# Mutations in a nanobody against a siderophore-interacting protein

A tryptophan on a β-strand, next to a helix bearing leucine and isoleucine side chains, marks the site on this target, an actinomycete siderophore-interacting protein C-terminal domain-containing protein. All structures and binding effects here are computed, presumably sensible estimates rather than measurements.

Target sequence: MGSKFRLPDPLPSEFIIFGDTASLSAINSLLDAIGDTPARVWLEWQRESDRDIPVHVSDTVTVTWLERINDGQLLREIAEQITCPPGAFAWVGCDGLTTRSIMQTIRGRHALPKTSIKAQAYWK

Starting nanobody, the first lead: QVQLVESGGGLVQTGDSLRLSCAASGRTSSLDIMGWFRQAPGKERELVAAILVIISRTYYADFAKGRFTISRDNAKNMLYLRMSSLKPEDTAVYYCAATREGRFIGEPGSYDYWGQGTQVTVSS

Structure prediction before any mutation:
Amino acid sequence: MGSKFRLPDPLPSEFIIFGDTASLSAINSLLDAIGDTPARVWLEWQRESDRDIPVHVSDTVTVTWLERINDGQLLREIAEQITCPPGAFAWVGCDGLTTRSIMQTIRGRHALPKTSIKAQAYWK
Amino acid sequence: QVQLVESGGGLVQTGDSLRLSCAASGRTSSLDIMGWFRQAPGKERELVAAILVIISRTYYADFAKGRFTISRDNAKNMLYLRMSSLKPEDTAVYYCAATREGRFIGEPGSYDYWGQGTQVTVSS
């Protein structure tokens, strides 16, 4: 399950992160490594107790936990509506279909270049 | 940085409808969740309804489902709560609340900004 993700150098203006409990350990490692770089984190839960798992937040990190419905509908909708400012980096670690959908949306609709996106499926 | 002002409360009879309004001002563009809470005398403040702003998804407490409707007018920075089929047990002070990050949508402690409240009294 480990990630070979290398931090962008230079760091982006902000991170936009999509995940769930399967990717949360990797997300926490990323959050630990980015210092004061802003990050917006969107996490799916499937059991209410999933929200008890610590997220390594700081003053520059926001986290929103959302129930998984309709095979990832809420995260896909958020990806469509989110603002991706210039210099943002997107990190996507969800199930296979959700990860592909979000990556396609961020690359296409929000025109973030492939070099500013890390998308990896964590489960099916 | 965000001020919330409720209006529209008052004395009504069982079965009546009432619409509460909340005017938001200040730095409102980054608000993640807005909602309505209520507090009856001697009771804890409890969620009535909330809206996740980015995708306009609504959430309702069980007692509110089917009777209350939350809505938002982004152009006017207004949040509304339409209450119908009011009962004496709906008597409470109603509060508008907002936050820039939504970890637990139904917990008052998750909200950063609060209005002063508006009294709703439902008589028999």
């Amino acid at each position: 399950m480990g990630s070979k993700f290398r931090l962008p150098d230079p760091l982006p203006s902000e991170f936009i992160i999509f995940g769930d409990t399967a990717s949360l350990s990797a997300i926490n490692s990323l959050l630990d490594a980015i210092g004061d770089t802003p990050a917006r984190v969107w996490l799916e839960w499937q059991r209410e107790s999933d929200r008890d798992i610590p997220v390594h937040v700081s003053d520059t990190v926001t986290v929103t936990w959302l129930e998984r419905i309709n095979d990832g509908q809420l995260l896909r909708e958020i990806a469509e509506q989110i603002t991706c400012p210039p210099g943002a980096f997107a990190w996507v670690g969800c199930d296979g279909l959700t990860t592909r959908s979000i990556m396609q949306t961020i690359r296409g609709r929000h025109a973030l270049p492939k070099t500013s996106i890390k998308a990896q499926a964590y489960w099916k | 940085q965000v001020q919330l002002v409720e209006s529209g409360g008052g004395l009504v009879q069982t079965g009546d409808s009432l619409r509460l309004s909340c005017a938001a001002s200040g730095r409102t563009s980054s608000l993640d969740i807005m909602g309505w809470f209520r507090q009856a005398p001697g009771k804890e403040r409890e969620l009535v309804a909330a809206i996740l702003v980015i995708i306009s998804r609504t959430y309702y407490a069980d007692f509110a489902k089917g009777r209350f409707t939350i809505s938002r007018d982004n152009a006017k920075n207004m949040l509304y709560l339409r209450m119908s089929s009011l009962k004496p047990e709906d008597t409470a002070v109603y509060y508008c609340a907002a936050t820039r990050e939504g970890r637990f949508i139904g917990e008052p402690g998750s909200y950063d900004y609060w209005g002063q409240g508006t009294q709703v009294t439902v008589s028999s």

Numbering is sequential along each chain, not by an antibody scheme. Mutations are always in the nanobody.

## 1. Position 103

The first trial changes arginine 103 to isoleucine in CDR3, where the arginine grazes target Arg51 and Trp65. The variant is predicted to bind far worse and is dropped. No reliable pose emerges. Such light contacts do not explain the loss, though the position may prefer a polar residue.

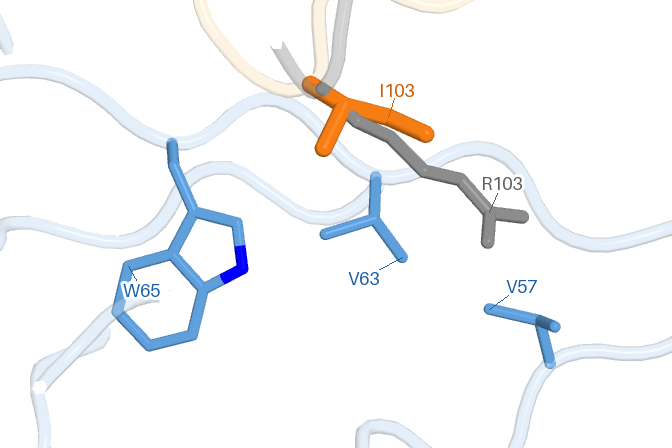
Arginine 103 (gray) to isoleucine (orange), with target Val57, Val63 and Trp65 (blue). Only one of the repeated predictions is pictured each time, with dashes for its possible hydrogen bonds; the discussion ignores those that don't recur across predictions.

## 2. Position 102

Glycine 102 to alanine alters a CDR3 residue that brushes the target strand at Val63, Thr64 and Trp65. This is expected to help, and it becomes the current lead. Alanine keeps those contacts, while nanobody Leu52 now meets target Leu66 and nanobody Arg57 forms a salt bridge with target Glu67. The methyl group may steady the loop.

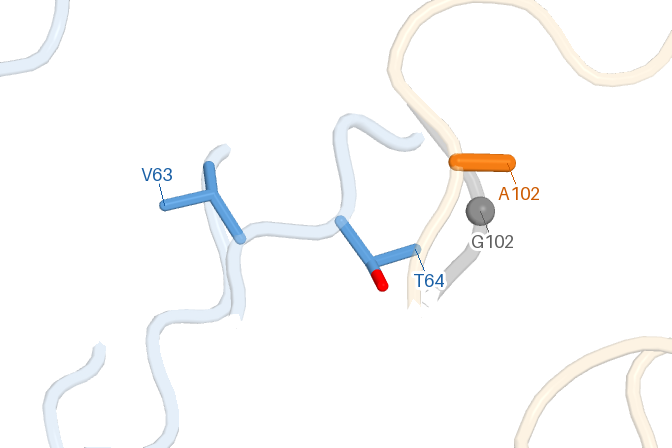
Glycine 102 to alanine, with target Val63 and Thr64.

## 3. Position 55

Isoleucine 55 to serine replaces a CDR2 side chain resting on the target helix at Glu77, Ile78 and Gln81. The mutation is predicted to impair binding severely and is discarded. The complex has no dependable arrangement, probably because small, polar serine cannot cover the helix surface.

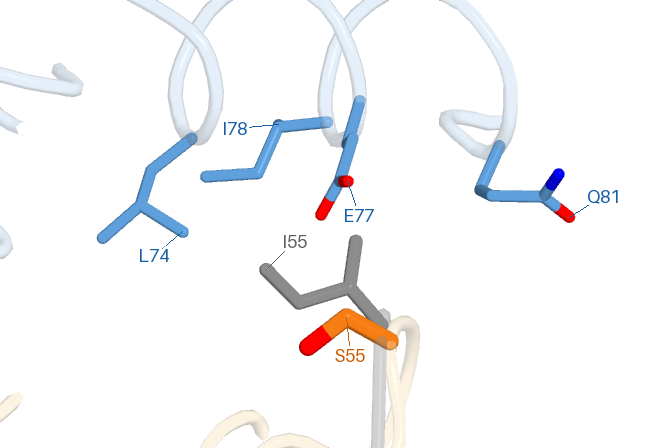
Isoleucine 55 to serine, overlaid on the earlier pose, with target Leu74, Glu77, Ile78 and Gln81.

## 4. Position 54

Next comes isoleucine 54 to tyrosine, in CDR2, where isoleucine nestles against target Trp42, Ile78, Gln81 and Ile82. The change is predicted to be highly damaging, so the current lead stands. The variant cannot be placed with confidence. A bulky ring with a hydroxyl may fit poorly between strand and helix.

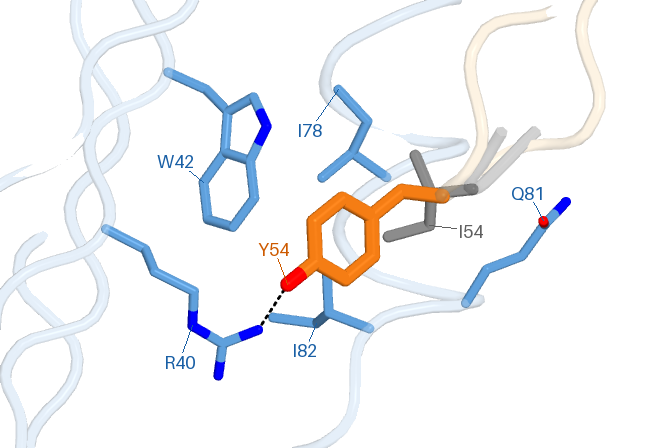
Isoleucine 54 to tyrosine, with target Trp42, Ile78, Gln81 and Ile82.

## 5. Positions 32 and 104

This trial combines aspartate 32 to asparagine in CDR1 with phenylalanine 104 to tyrosine in CDR3. The aspartate touches target Trp42 and hydrogen-bonds to Thr64, while the phenylalanine lies against target Arg51. The pair is predicted to improve binding, and both are kept. Asn32 preserves the old contacts, and Tyr104 adds a hydrogen bond to target Asp52 without leaving Arg51, although nanobody Arg57 loses its salt bridge. The new hydroxyl or the removed charge could be responsible, since neither is tested alone.

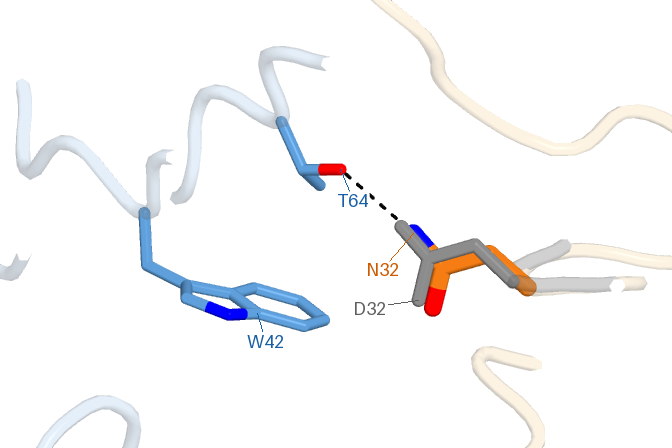
Aspartate 32 to asparagine, with target Trp42 and Thr64.

## 6. Position 101

Glutamate 101 to asparagine changes a CDR3 residue that leans on target Thr62 and hydrogen-bonds to the Val63 backbone. This variant is predicted to bind better and becomes the current lead. Asparagine keeps the bond but leaves Thr62. Nanobody Arg100 gains a hydrogen bond to the target's Asp59 backbone, and nanobody Asn32 slips off Trp42. A neutral amide may suit this strand better than an acid.

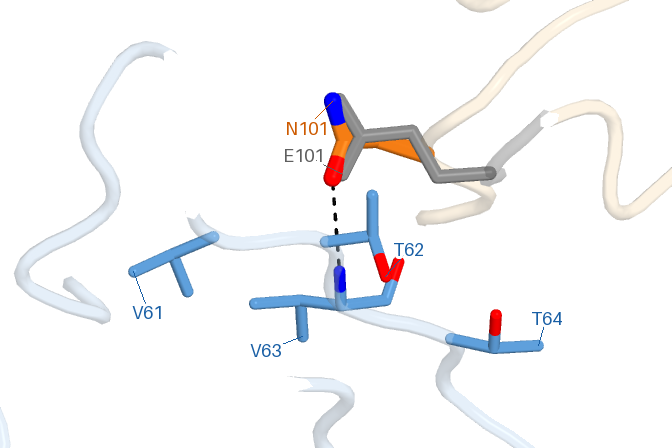
Glutamate 101 to asparagine, with target Val61 through Thr64.

## 7. Position 101

Asparagine 101 to glutamine lengthens the residue bonded to the target's Val63 backbone. Predicted binding is essentially unchanged, and asparagine stays. Glutamine retains the bond and contacts target Thr62 and Val63. In the nanobody, Asn32 returns to Trp42 and Arg100 loses its bond to Asp59. Neutrality seems to matter more here than length.

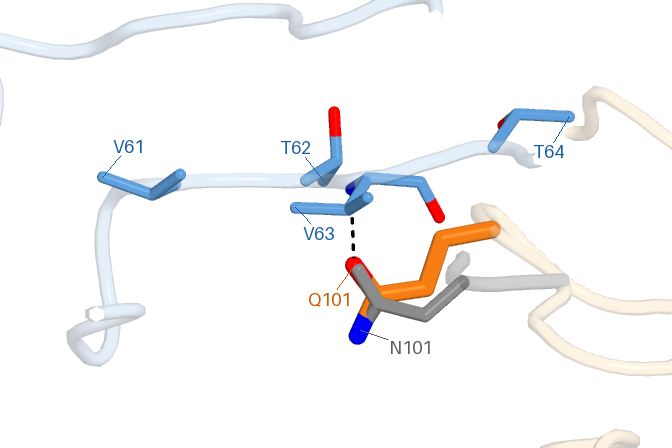
Asparagine 101 to glutamine, with target Val61 through Thr64.

## 8. Position 103

Arginine 103 to lysine follows. By now the arginine rests on target Arg51 and Trp65, hydrogen-bonds to the Arg51 backbone and forms a salt bridge with Asp52. Lysine is predicted to be tolerated, with no clear gain, and is not adopted. It keeps the packing and hydrogen bonding to Arg51 but lacks the salt bridge, which therefore appears dispensable.

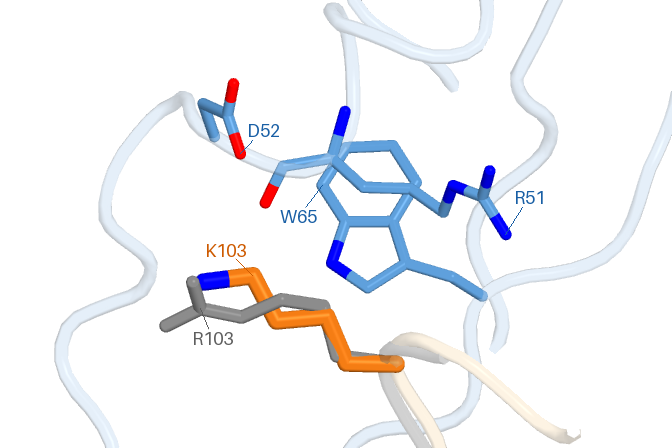
Arginine 103 to lysine, with target Arg51, Asp52 and Trp65.

## 9. Position 102

Alanine 102 to aspartate alters a residue whose backbone now hydrogen-bonds to the backbone of target Val63 and Trp65. The mutation is expected to hurt and is set aside. The pairing survives and nanobody Asn101 touches Thr62, but nanobody Leu52 parts from Leu66. A larger, charged side chain may shift the nanobody against the strand.

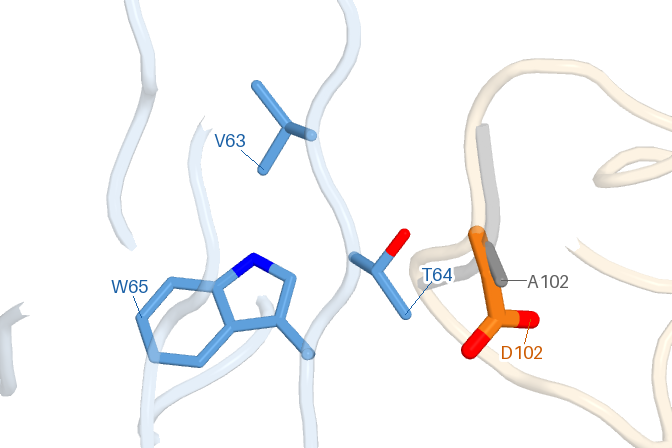
Alanine 102 to aspartate, with target Val63, Thr64 and Trp65.

## 10. Position 102

Alanine 102 to histidine puts a ring on the same residue paired with target Val63 and Trp65. The variant is predicted to bind worse, so alanine remains. Histidine keeps the pairing and adds a hydrogen bond to the Trp65 backbone, yet nanobody Leu52 and Arg100 lose their hold on Leu66 and Asp59, respectively. Limited room would explain both this result and aspartate's.

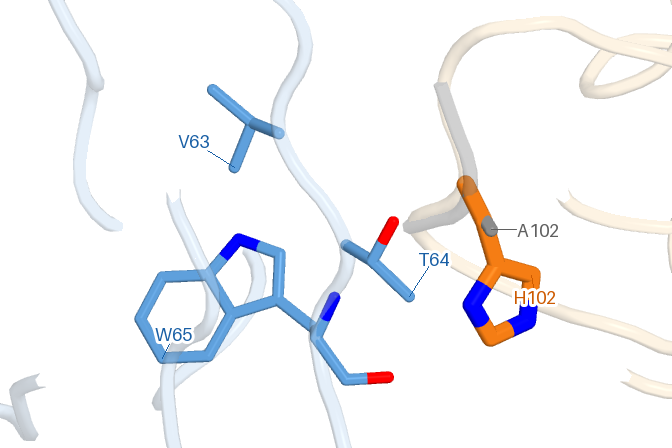
Alanine 102 to histidine, with target Val63, Thr64 and Trp65.

## 11. Position 100

Arginine 100 to glycine removes a CDR3 side chain that lies on target Thr62 and hydrogen-bonds to the Asp59 backbone. The predicted effect is neutral, and the current lead is retained. Glycine only skims target Thr62, Val63 and Thr64, suggesting that the arginine's contacts contribute little.

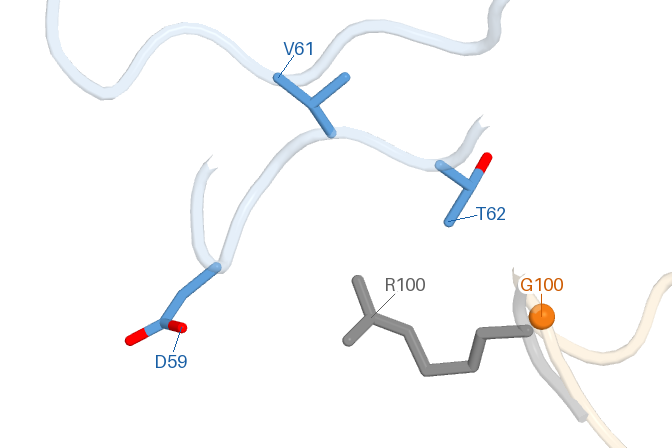
Arginine 100 to glycine, with target Asp59, Val61 and Thr62.

## 12. Position 54

Isoleucine 54 to histidine revisits the residue seated among target Trp42, Ile78, Gln81 and Ile82. It is expected to hurt greatly and is not kept. No trustworthy pose results. Like tyrosine, histidine brings a flat ring and polar atoms to a patch that apparently prefers an aliphatic group.

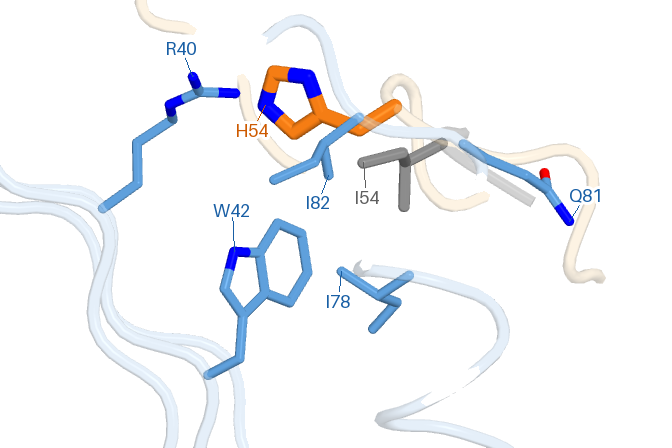
Isoleucine 54 to histidine, with target Trp42, Ile78, Gln81 and Ile82.

## 13. Position 52

Leucine 52 to glycine deletes the CDR2 side chain that meets target Leu66. A large loss of binding is predicted, and leucine stays. The variant's placement is uncertain. Glycine may both leave a hydrophobic gap and loosen the loop carrying nanobody Ile54 and Ile55.

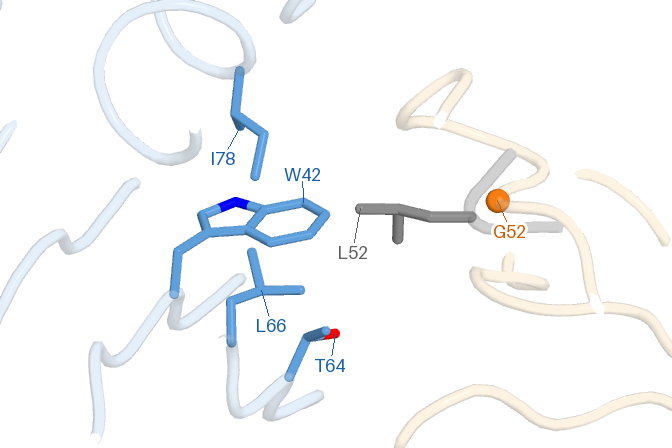
Leucine 52 to glycine, overlaid on the earlier pose, with target Trp42, Thr64, Leu66 and Ile78.

## 14. Position 103

Arginine 103 to threonine shortens the residue engaging target Arg51, Asp52 and Trp65. The mutation is predicted to be tolerated but no better, so arginine is kept. Threonine still contacts Arg51 and Trp65 and bonds to Arg51 through its own backbone, while nanobody Asn101 touches Thr62. Positive charge seems unnecessary. Polarity may separate threonine from isoleucine, though isoleucine was tried in an earlier design.

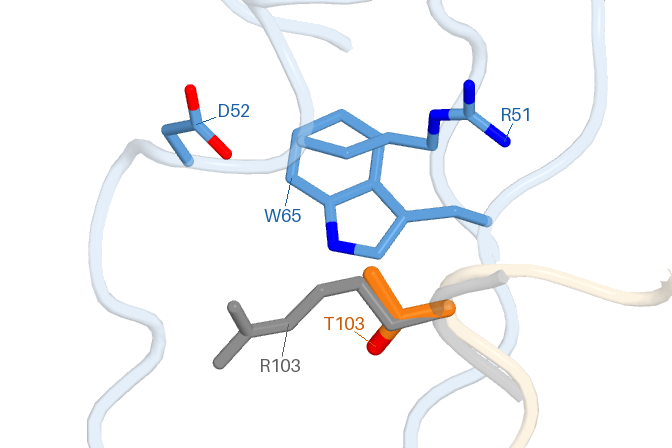
Arginine 103 to threonine, with target Arg51, Asp52 and Trp65.

## 15. Positions 102 and 103

Alanine 102 to aspartate is joined with arginine 103 to lysine. The alanine pairs with target Val63 and Trp65, and the arginine engages Arg51, Asp52 and Trp65. Together they are predicted to impair binding, and neither is kept. Backbone pairing persists, but lysine holds only Arg51. The single mutations point to aspartate as the likely cause.

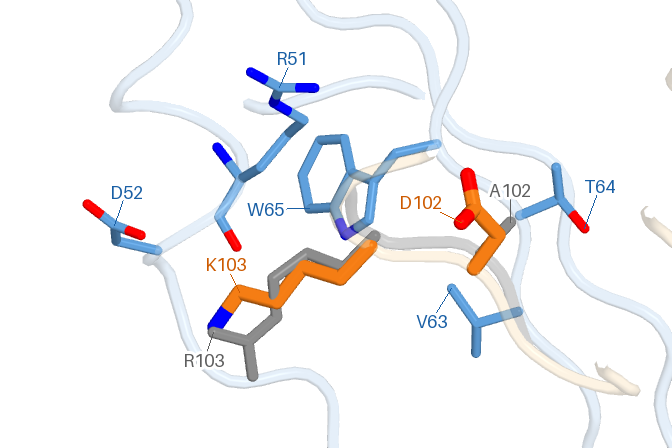
Alanine 102 to aspartate and arginine 103 to lysine, with target Arg51, Asp52 and Val63 through Trp65.

## 16. Positions 102 and 105

Alanine 102 to aspartate is combined with isoleucine 105 to phenylalanine, also in CDR3. The alanine pairs with target Val63 and Trp65, whereas the isoleucine makes no lasting target contact. The combination is predicted to be damaging and is dropped. The pairing holds, Phe105 finds no stable partner, and nanobody Arg103 gains a backbone hydrogen bond to target Arg51. Aspartate alone could account for the loss.

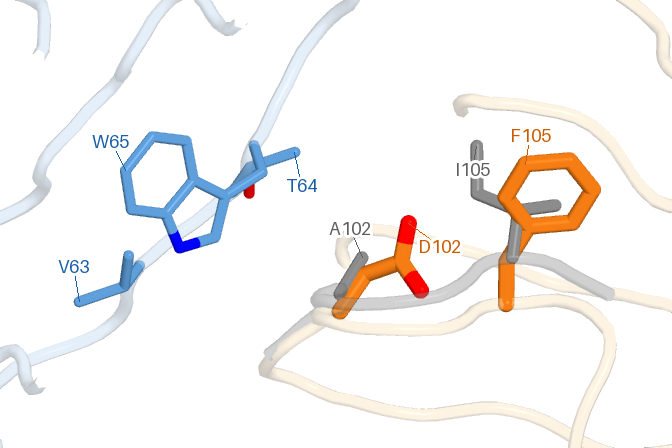
Alanine 102 to aspartate and isoleucine 105 to phenylalanine, with target Val63, Thr64 and Trp65.

## The final design and what the target wants

The best design is that of trial 6, carrying the new residues Asn32, Asn101, Ala102 and Tyr104. It is predicted to bind far better than the starting nanobody, with moderate confidence in the modelled interface.

Final sequence: QVQLVESGGGLVQTGDSLRLSCAASGRTSSLNIMGWFRQAPGKERELVAAILVIISRTYYADFAKGRFTISRDNAKNMLYLRMSSLKPEDTAVYYCAATRNARYIGEPGSYDYWGQGTQVTVSS

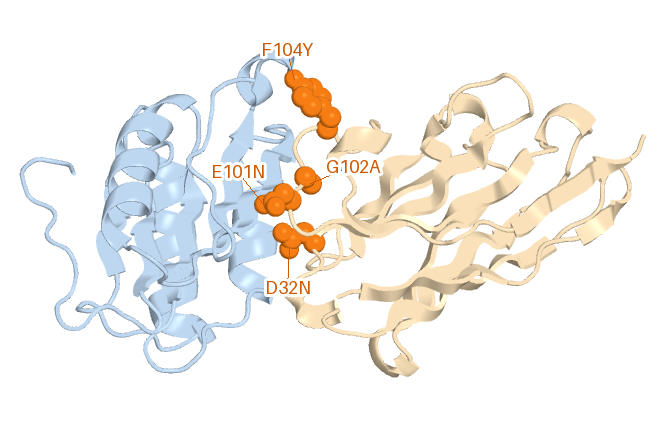
The final complex, with the target pale blue, the nanobody pale orange and its mutated side chains as orange spheres.

The predictions favor an aliphatic CDR2, with Leu52 on target Leu66, Ile54 among Trp42, Ile78, Gln81 and Ile82, and Ile55 on the helix. They disfavor shrinking positions 52 and 55 or placing polar rings at 54.

In CDR3, they favor a neutral amide over glutamate at 101, and alanine at 102, where the backbone pairs with target Val63 and Trp65. Glycine, aspartate and histidine all fare worse there. Position 103, beside target Arg51 and Trp65, accepts arginine, lysine or threonine, with isoleucine best avoided, and position 100 can spare its side chain. Asn32, bonded to target Thr64, and Tyr104, reaching Arg51 and Asp52, are favored as a pair.